# Side-chain swaps in a nanobody directed at a plant E2 enzyme

The target is an E2 ubiquitin-conjugating enzyme from a flowering plant (Mesangiospermae), one of the proteins that carry activated ubiquitin on its way to substrates. The site combines helical surfaces with an adjoining loop, and the binder is a 114-residue nanobody (VHH).

Target sequence: MASPSQASLLLQKQLKDLCKNPVDGFSAGLVDEMKLEFDCFVKFLFLWVIELSDGGFFNAIMTFPQNYPNSPPTVRFTSEVWHPNVYSDGKVCISILHPPGDDPNGYELASERWTPVHTVESIVLSIISMLSSPNDESPANVEAAKEWRERRDDFKKKVGRCVRRSQEMM

Starting binder: QVQLVESGGGLVQVGGSLRLSCVVSGSVSTLGIMGWYRQAPGKRREMVADINSYGLTAYAGSVKGRFTISRDNAKKTSYLQMNNVKPEDTGVYYCRLLSYRIYWGQGTQVTVSS

Folding the sequences together gives this model.
């Protein structure tokens, strides 16, 4: 019979606090108390395309390491997402989710990478910010980044298909 | 609309102290991470200190032990206490708020003189 880890207790507290002071367009819960996973719904994927009447319902899993908050979680969309900062397998690529400390390649400052000040709330806020303001300078999805920069209508069409699929899976 | 207004910058002698304040005004739904960044002429803006809503802090190595960040959530204010300042602390100090967007202040000049 295992005792809850320090990481698990911290996550439960952070999730409880989010229930009390929720972030719009997001809901979360633990998949299993012992696995440190939870569903993450991003309700308003298209904040930068505000004339659409309905947003999508995108699912993601945040997987927290045993030494949280010393190391970042991974975040992976399980719904189809077309976005410059999301890999084709759904993994979210933003600097705060990268290992702490100095980047051996020198592309990111240590202050831009993971630090223990981040919480479930700050990670969610960062993803919401990413969805609304793509970073096309260091993309995870080069095709999506190119469409975002150069063929915005094509980008919107592909994102529109993702939104429709997300609503059909409901 | 959300505005971040810094105050408390100015001239300070080497070894001296200075306290910066940043007030968040306007309607903001959450005060996620509040922080201070600085930029010297010709250099990249760099993080100085961050503080989350639980009071946990992170500091740049160059300021550890000398600078202290704090926040007052009721006043929507963050503070940077700068002690034992050095010439390399000279620069424009910007407050930063992570909410649904990243918000920046206009900056306040800190000049460390001998």
């Amino acid at each position: 019979m295992a005792s809850p880890s320090q990481a698990s207790l911290l996550l439960q507290k952070q999730l409880k606090d989010l229930c009390k002071n929720p972030v719009d367009g997001f809901s979360a819960g633990l998949v299993d108390e012992m696995k440190l996973e939870f569903d993450c719904f991003v309700k308003f994927l298209f904040l930068w395309v505000i004339e659409l009447s309905d947003g999508g319902f995108f699912n993601a899993i945040m997987t927290f390491p045993q030494n949280y908050p010393n190391s970042p979680p991974t975040v992976r969309f399980t719904s189809e997402v077309w976005h410059p900062n999301v890999y084709s397998d759904g993994k979210v690529c933003i600097s705060i989710l990268h290992p702490p400390g100095d980047d051996p390649n020198g592309y990111e400052l240590a202050s831009e990478r993971w630090t223990p000040v981040h919480t479930v709330e700050s990670i969610v806020l960062s993803i919401i910010s990413m969805l609304s303001s793509p970073n096309d300078e260091s993309p995870a999805n080069v095709e999506a980044a190119k469409e975002w920069r150069e063929r915005r209508d094509d980008f919107k069409k592909k994102v529109g298909r993702c939104v429709r699929r997300s609503q059909e899976m409901m | 609309q959300v505005q971040l207004v810094e105050s408390g910058g100015g001239l300070v002698q080497v070894g001296g102290s200075l306290r910066l304040s940043c007030v968040v005004s306007g309607s903001v739904s959450t005060l996620g991470i509040m922080g201070w960044y600085r930029q010297a002429p010709g250099k990249r803006r760099e993080m100085v200190a961050d503080i989350n809503s639980y009071g946990l802090t992170a500091y740049a190595g160059s300021v550890k032990g000398r600078f202290t960040i704090s926040r007052d959530n009721a006043k929507k204010t963050s503070y940077l206490q700068m002690n034992n300042v050095k010439p390399e602390d000279t620069g424009v100090y910007y407050c930063r708020l992570l909410s649904y967007r990243i918000y920046w202040g206009q900056g306040t000049q800190v000049t460390v003189s001998s």

Residues are numbered sequentially along each chain, not by an antibody scheme. On the target, the site includes Q14 and D17 in a helix near the N-terminus, V117 to T119 in the loop, and E121, S122 and L125 in the following helix. All three complementarity-determining regions (CDRs) of the starting binder touch it. The structures and binding changes described here are computed, and none has been measured. Each design is made from, and compared with, the best so far, called the baseline.

## 1. R101F

Binder R101, in CDR3, only grazes target S129 and S132. In the model, R101F renders the binder less sticky toward the target, and the baseline stands. The design has no reliable pose, so its contacts cannot explain the loss.

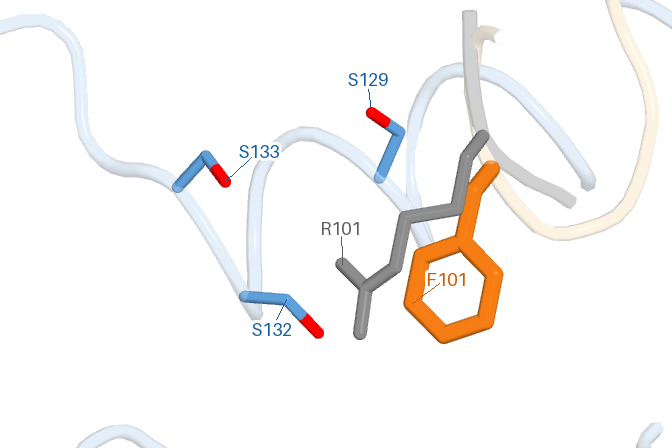
R101F near target S129, S132 and S133, with the old side chain gray, the new one orange and target residues blue. Each close-up shows one of several predicted models, with close polar atoms joined by dashes; a bond that most other predictions lack is treated as absent in the text.

## 2. D50Y

Binder D50, in CDR2, rests against V117 of the target loop. The prediction is that D50Y greatly weakens binding, so aspartate stays. No dependable pose emerges, but a tyrosine ring may be too bulky for the space beside the valine.

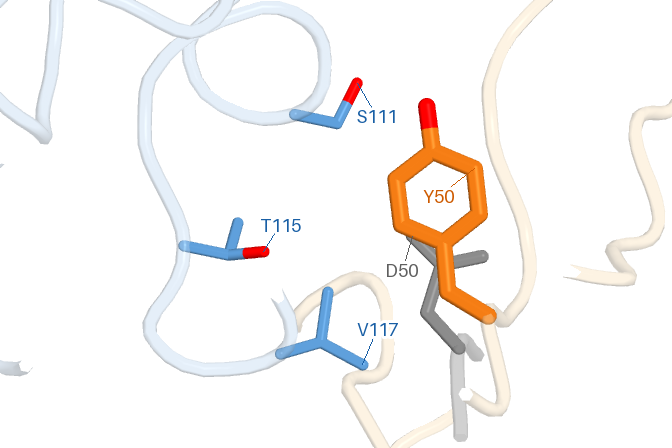
D50Y with target S111, T115 and V117.

## 3. N52I

Binder N52, also in CDR2, lies against target V117 and hydrogen-bonds to its backbone. When N52I is introduced, the predicted complex is much weaker, and the swap is dropped. The new pose is uncertain, but the isoleucine side chain cannot form that hydrogen bond, which is a likely cost.

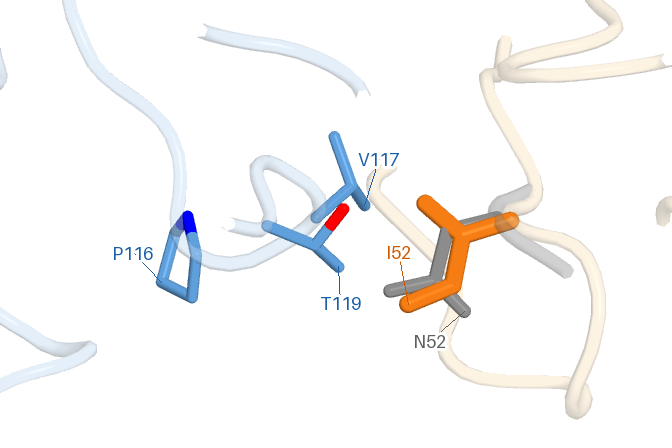
N52I laid onto the baseline pose, with target P116, V117 and T119.

## 4. N52R

Here arginine replaces the same asparagine, the partner of the target V117 backbone. Taken on its own, N52R appears to disfavor predicted binding strongly, and the baseline is unchanged. Again the binder is not placed with confidence. Arginine can donate hydrogen bonds but is long and charged, so the two swaps together suggest a need for a short polar side chain.

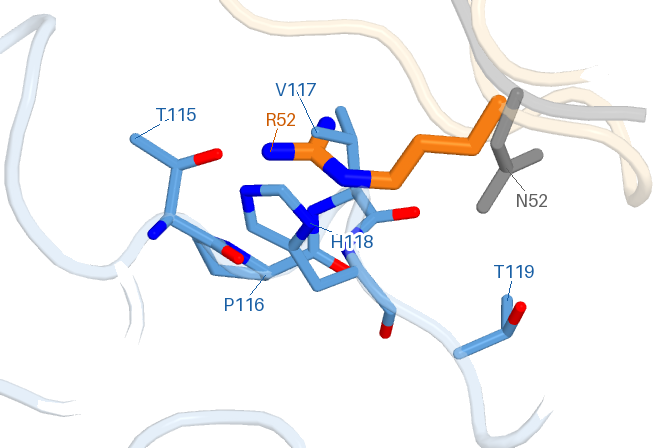
N52R laid onto the baseline pose, with target T115 through T119.

## 5. S53T

Binder S53, in CDR2, makes marginal contact with target E121. In the model, S53T leaves the binder about as sticky as before, and it is not retained. Threonine keeps the marginal contact, while binder Y54 gains packing against target K13. The added methyl group seems to matter little.

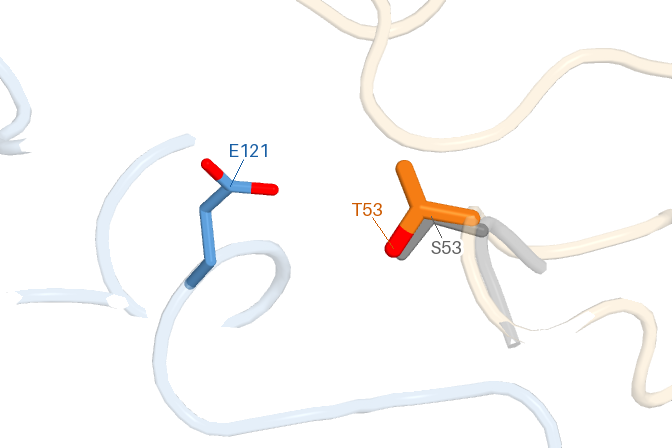
S53T beside target E121.

## 6. L56I

Binder L56, in CDR2, brushes target P116 and V117. The prediction is that L56I greatly strengthens binding, and this design becomes the baseline.

The pose shifts: I56 settles against target P116, and binder Y54 reaches target K13. Meanwhile binder T30 loses its packing against target L125, and binder I33 and L98 lose theirs against target S122. Isoleucine branches closer to the backbone than leucine, which may fit the proline ring better and seat CDR2 well enough to outweigh those losses.

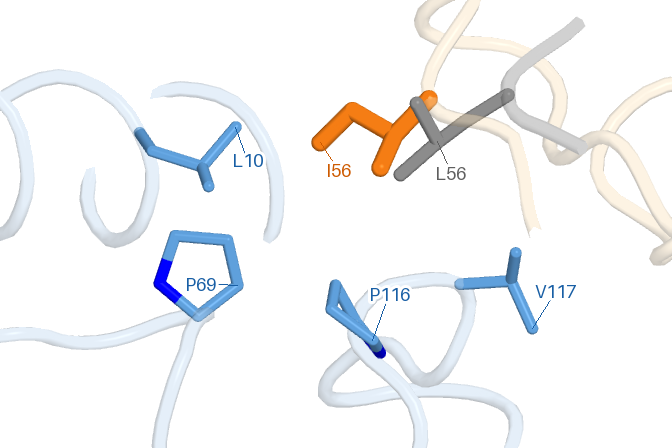
L56I with target L10, P69, P116 and V117.

## 7. S53A

In the new baseline, binder S53 has no consistent contact with the target. When S53A is introduced, the modelled complex is tighter, and the swap is carried forward. Alanine has no consistent contact either, so the interface does not explain the gain. An effect on the shape of CDR2 is possible.

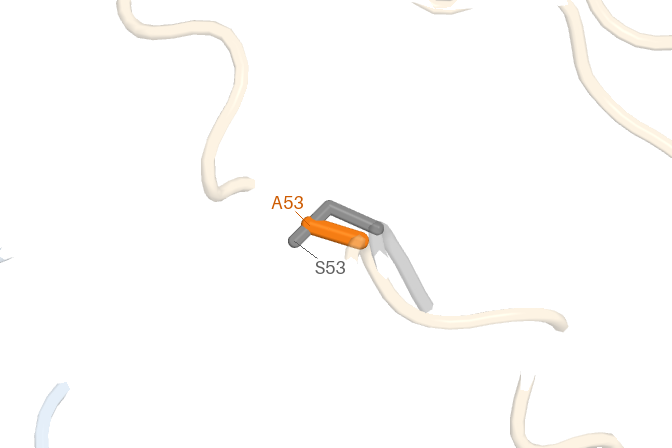
S53A, with no target residue close enough to be drawn.

## 8. Y54H+I56V

In CDR2, binder Y54 lies against target L10, K13, Q14, D17 and T119 and hydrogen-bonds to D17, while binder I56 touches target L10 and P116. Taken together, Y54H+I56V appears highly unfavorable to computed binding, and neither swap is kept.

The pose moves, leaving H54 only grazing target D17 and V56 only grazing target P116 and V117. Binder L31 loses target D17, although binder T30, I33 and A58 gain target L125, S122 and T115, respectively. The smaller side chains probably fill the site less well, but this design cannot separate their effects.

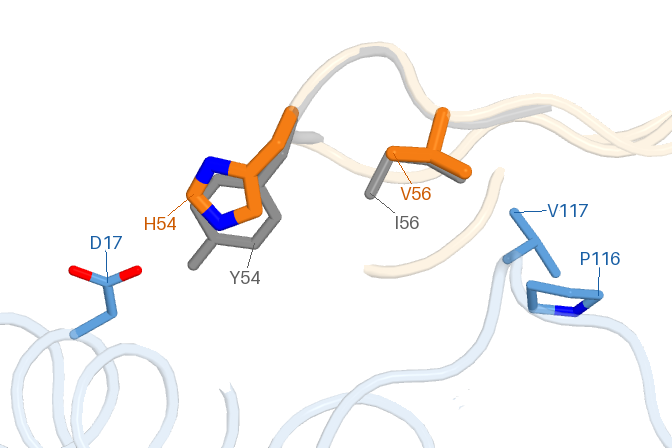
Y54H+I56V with target D17, P116 and V117, the old binder laid onto the new pose.

## 9. L31K

Binder L31, in CDR1, sits against target D17. In the model, L31K renders the binder less sticky, so the baseline holds. Lysine still packs against the aspartate, but no salt bridge appears despite the opposite charges. A flexible, charged side chain may cost more to hold here than it returns.

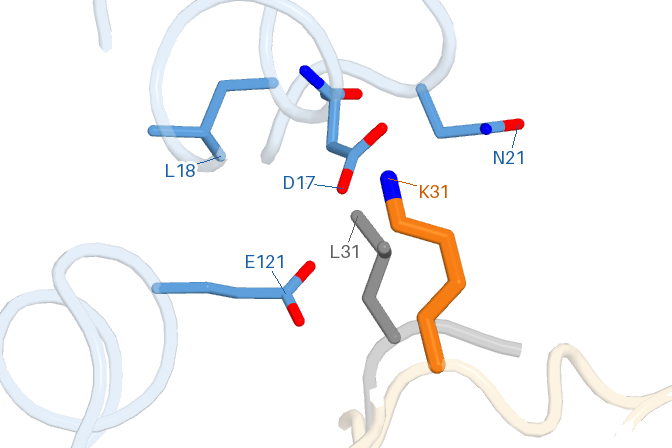
L31K with target D17, L18, N21 and E121.

## 10. D50W

Tryptophan replaces binder D50, which still rests on target V117. D50W is expected to weaken binding severely, and it is discarded. As with tyrosine, no trustworthy pose results. Both outcomes fit a shortage of room for aromatic rings, though loss of the negative charge could also contribute.

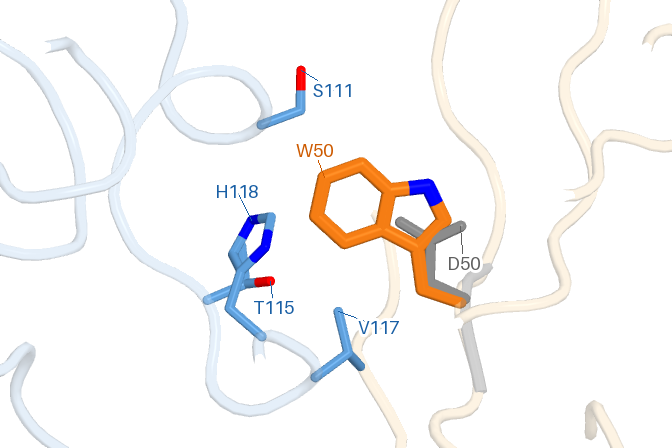
D50W laid onto the baseline pose, with target S111, T115, V117 and H118.

## 11. T57Y

Binder T57, in CDR2, scarcely reaches target V117. When T57Y is introduced, the predicted complex is about as tight as before, and threonine stays. Tyrosine skims target P116 and V117, binder I56 gains target P69, and binder L31 loses target D17. The position seems peripheral enough to accept a ring without profiting from it.

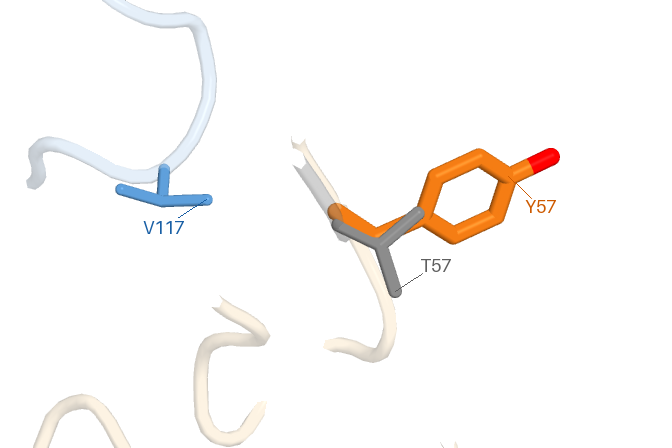
T57Y beside target V117.

## 12. G32A+L98S

Binder G32, in CDR1, lightly touches target E121, and binder L98, in CDR3, has no stable target contact. As a pair, G32A+L98S appears to disfavor modelled binding strongly, and both swaps are dropped.

Contacts at the two positions are unchanged, and binder Y100 even gains packing against target L125, so they do not account for the result. Either swap might disturb the nanobody's own loop structure.

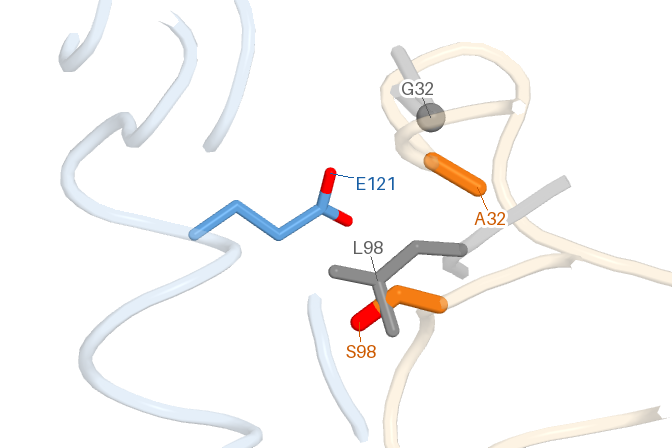
G32A+L98S with target E121.

## 13. Y54H

This design changes only binder Y54, which spans target L10, K13, Q14, D17 and T119 and hydrogen-bonds to D17. In the model, Y54H renders the binder far less sticky, and tyrosine is retained.

No reliable pose is found. The smaller, more polar histidine probably cannot bridge helix and loop as tyrosine does. This swap could suffice to explain design 8, while the effect of I56V alone remains unknown.

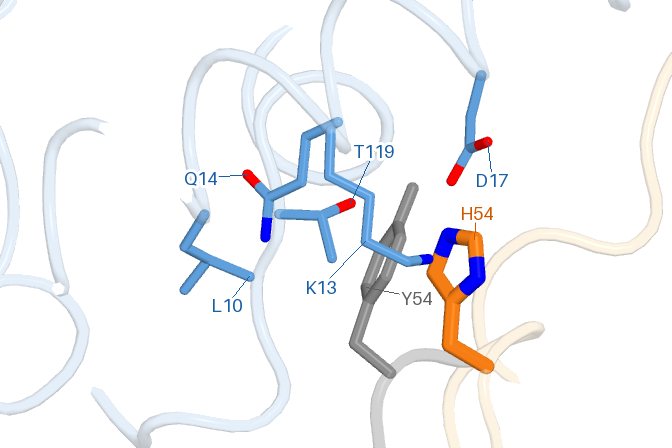
Y54H with target L10, K13, Q14, D17 and T119.

## 14. T30P+L31Y

In CDR1, binder T30 now lacks a steady target partner, and binder L31 lies against target D17. The prediction is that T30P+L31Y strengthens binding, and both swaps enter the baseline.

P30 packs against target N21, while Y31 touches target D17 and N21 and hydrogen-bonds to D17. Binder S29 also gains a hydrogen bond to target E121. Proline may stiffen the loop, and tyrosine supplies a hydrogen bond that neither leucine nor lysine makes, but the credit cannot be divided between the swaps.

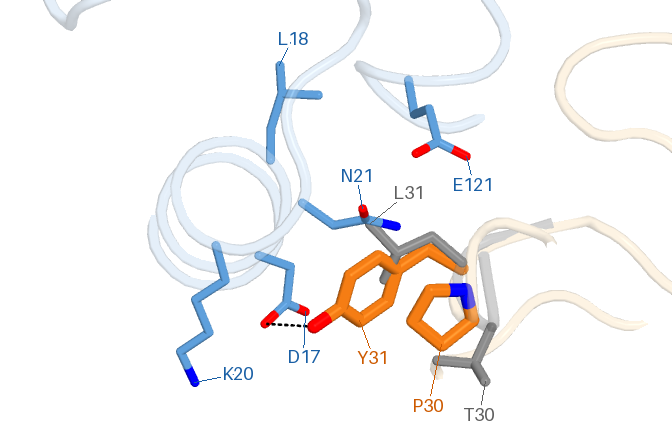
T30P+L31Y with target D17, L18, K20, N21 and E121.

## 15. I51Q+Y100L

Binder I51, in CDR2, has only glancing contact with target V117, as does binder Y100, in CDR3, with target L125. When I51Q+Y100L is introduced, the computed complex is weaker, and the baseline stands.

Q51 still grazes target V117, L100 grazes target V23 and L125, and binder S29 loses its hydrogen bond to target E121. That loss suggests an indirect effect on loop placement, which could come from either swap.

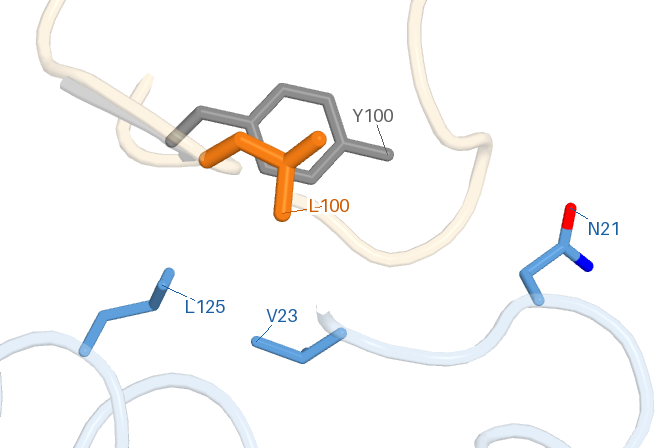
The Y100L swap of this design, with target N21, V23 and L125.

## 16. I33L

Binder I33, in CDR1, rests against target V117 and H118. Taken on its own, I33L appears to lower predicted binding sharply, and isoleucine stays.

Leucine keeps target V117 but loses H118. Binder I56 trades target L10 for V117, and binder A58 gains target T115. Because the two side chains are isomers, the likely cause is their shape against the loop.

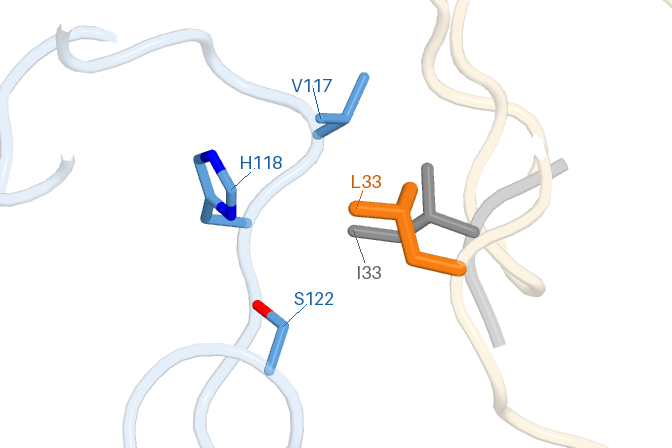
I33L with target V117, H118 and S122.

## The resulting design and what the target favors

The best overall is design 14, which carries T30P+L31Y+S53A+L56I. It is predicted to bind far better than the starting nanobody, and its interface is modelled with confidence.

Final binder: QVQLVESGGGLVQVGGSLRLSCVVSGSVSPYGIMGWYRQAPGKRREMVADINAYGITAYAGSVKGRFTISRDNAKKTSYLQMNNVKPEDTGVYYCRLLSYRIYWGQGTQVTVSS

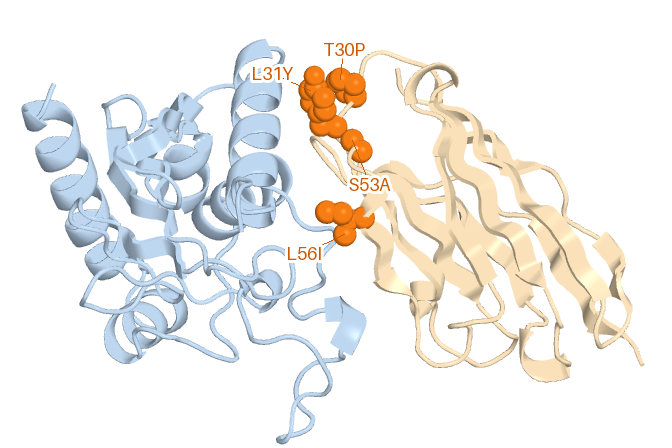
The whole final complex, with the target pale blue, the binder pale orange and side chains that differ from the start as orange spheres.

The predictions favor a binder that holds the target's N-terminal helix and its P116 to T119 loop through CDR1 and CDR2, with framework M47 resting on target S111. At the helix, they favor tyrosine at binder position 54, which combines broad packing with a hydrogen bond to target D17. They also favor the binder pair P30 and Y31, which covers target N21 and adds another hydrogen bond to D17.

At the loop, the predictions favor isoleucine over leucine at binder positions 33 and 56, asparagine at 52 to meet the target V117 backbone, and the compact aspartate at 50. Alanine is preferred to serine at binder position 53, although it makes no steady contact.

The binder swaps to avoid, by these predictions, are large aromatics at 50, isoleucine or arginine at 52, histidine at 54, lysine at 31 and phenylalanine at 101. The pairs G32A+L98S and I51Q+Y100L also fare worse, so a residue with little target contact should not be assumed free to change.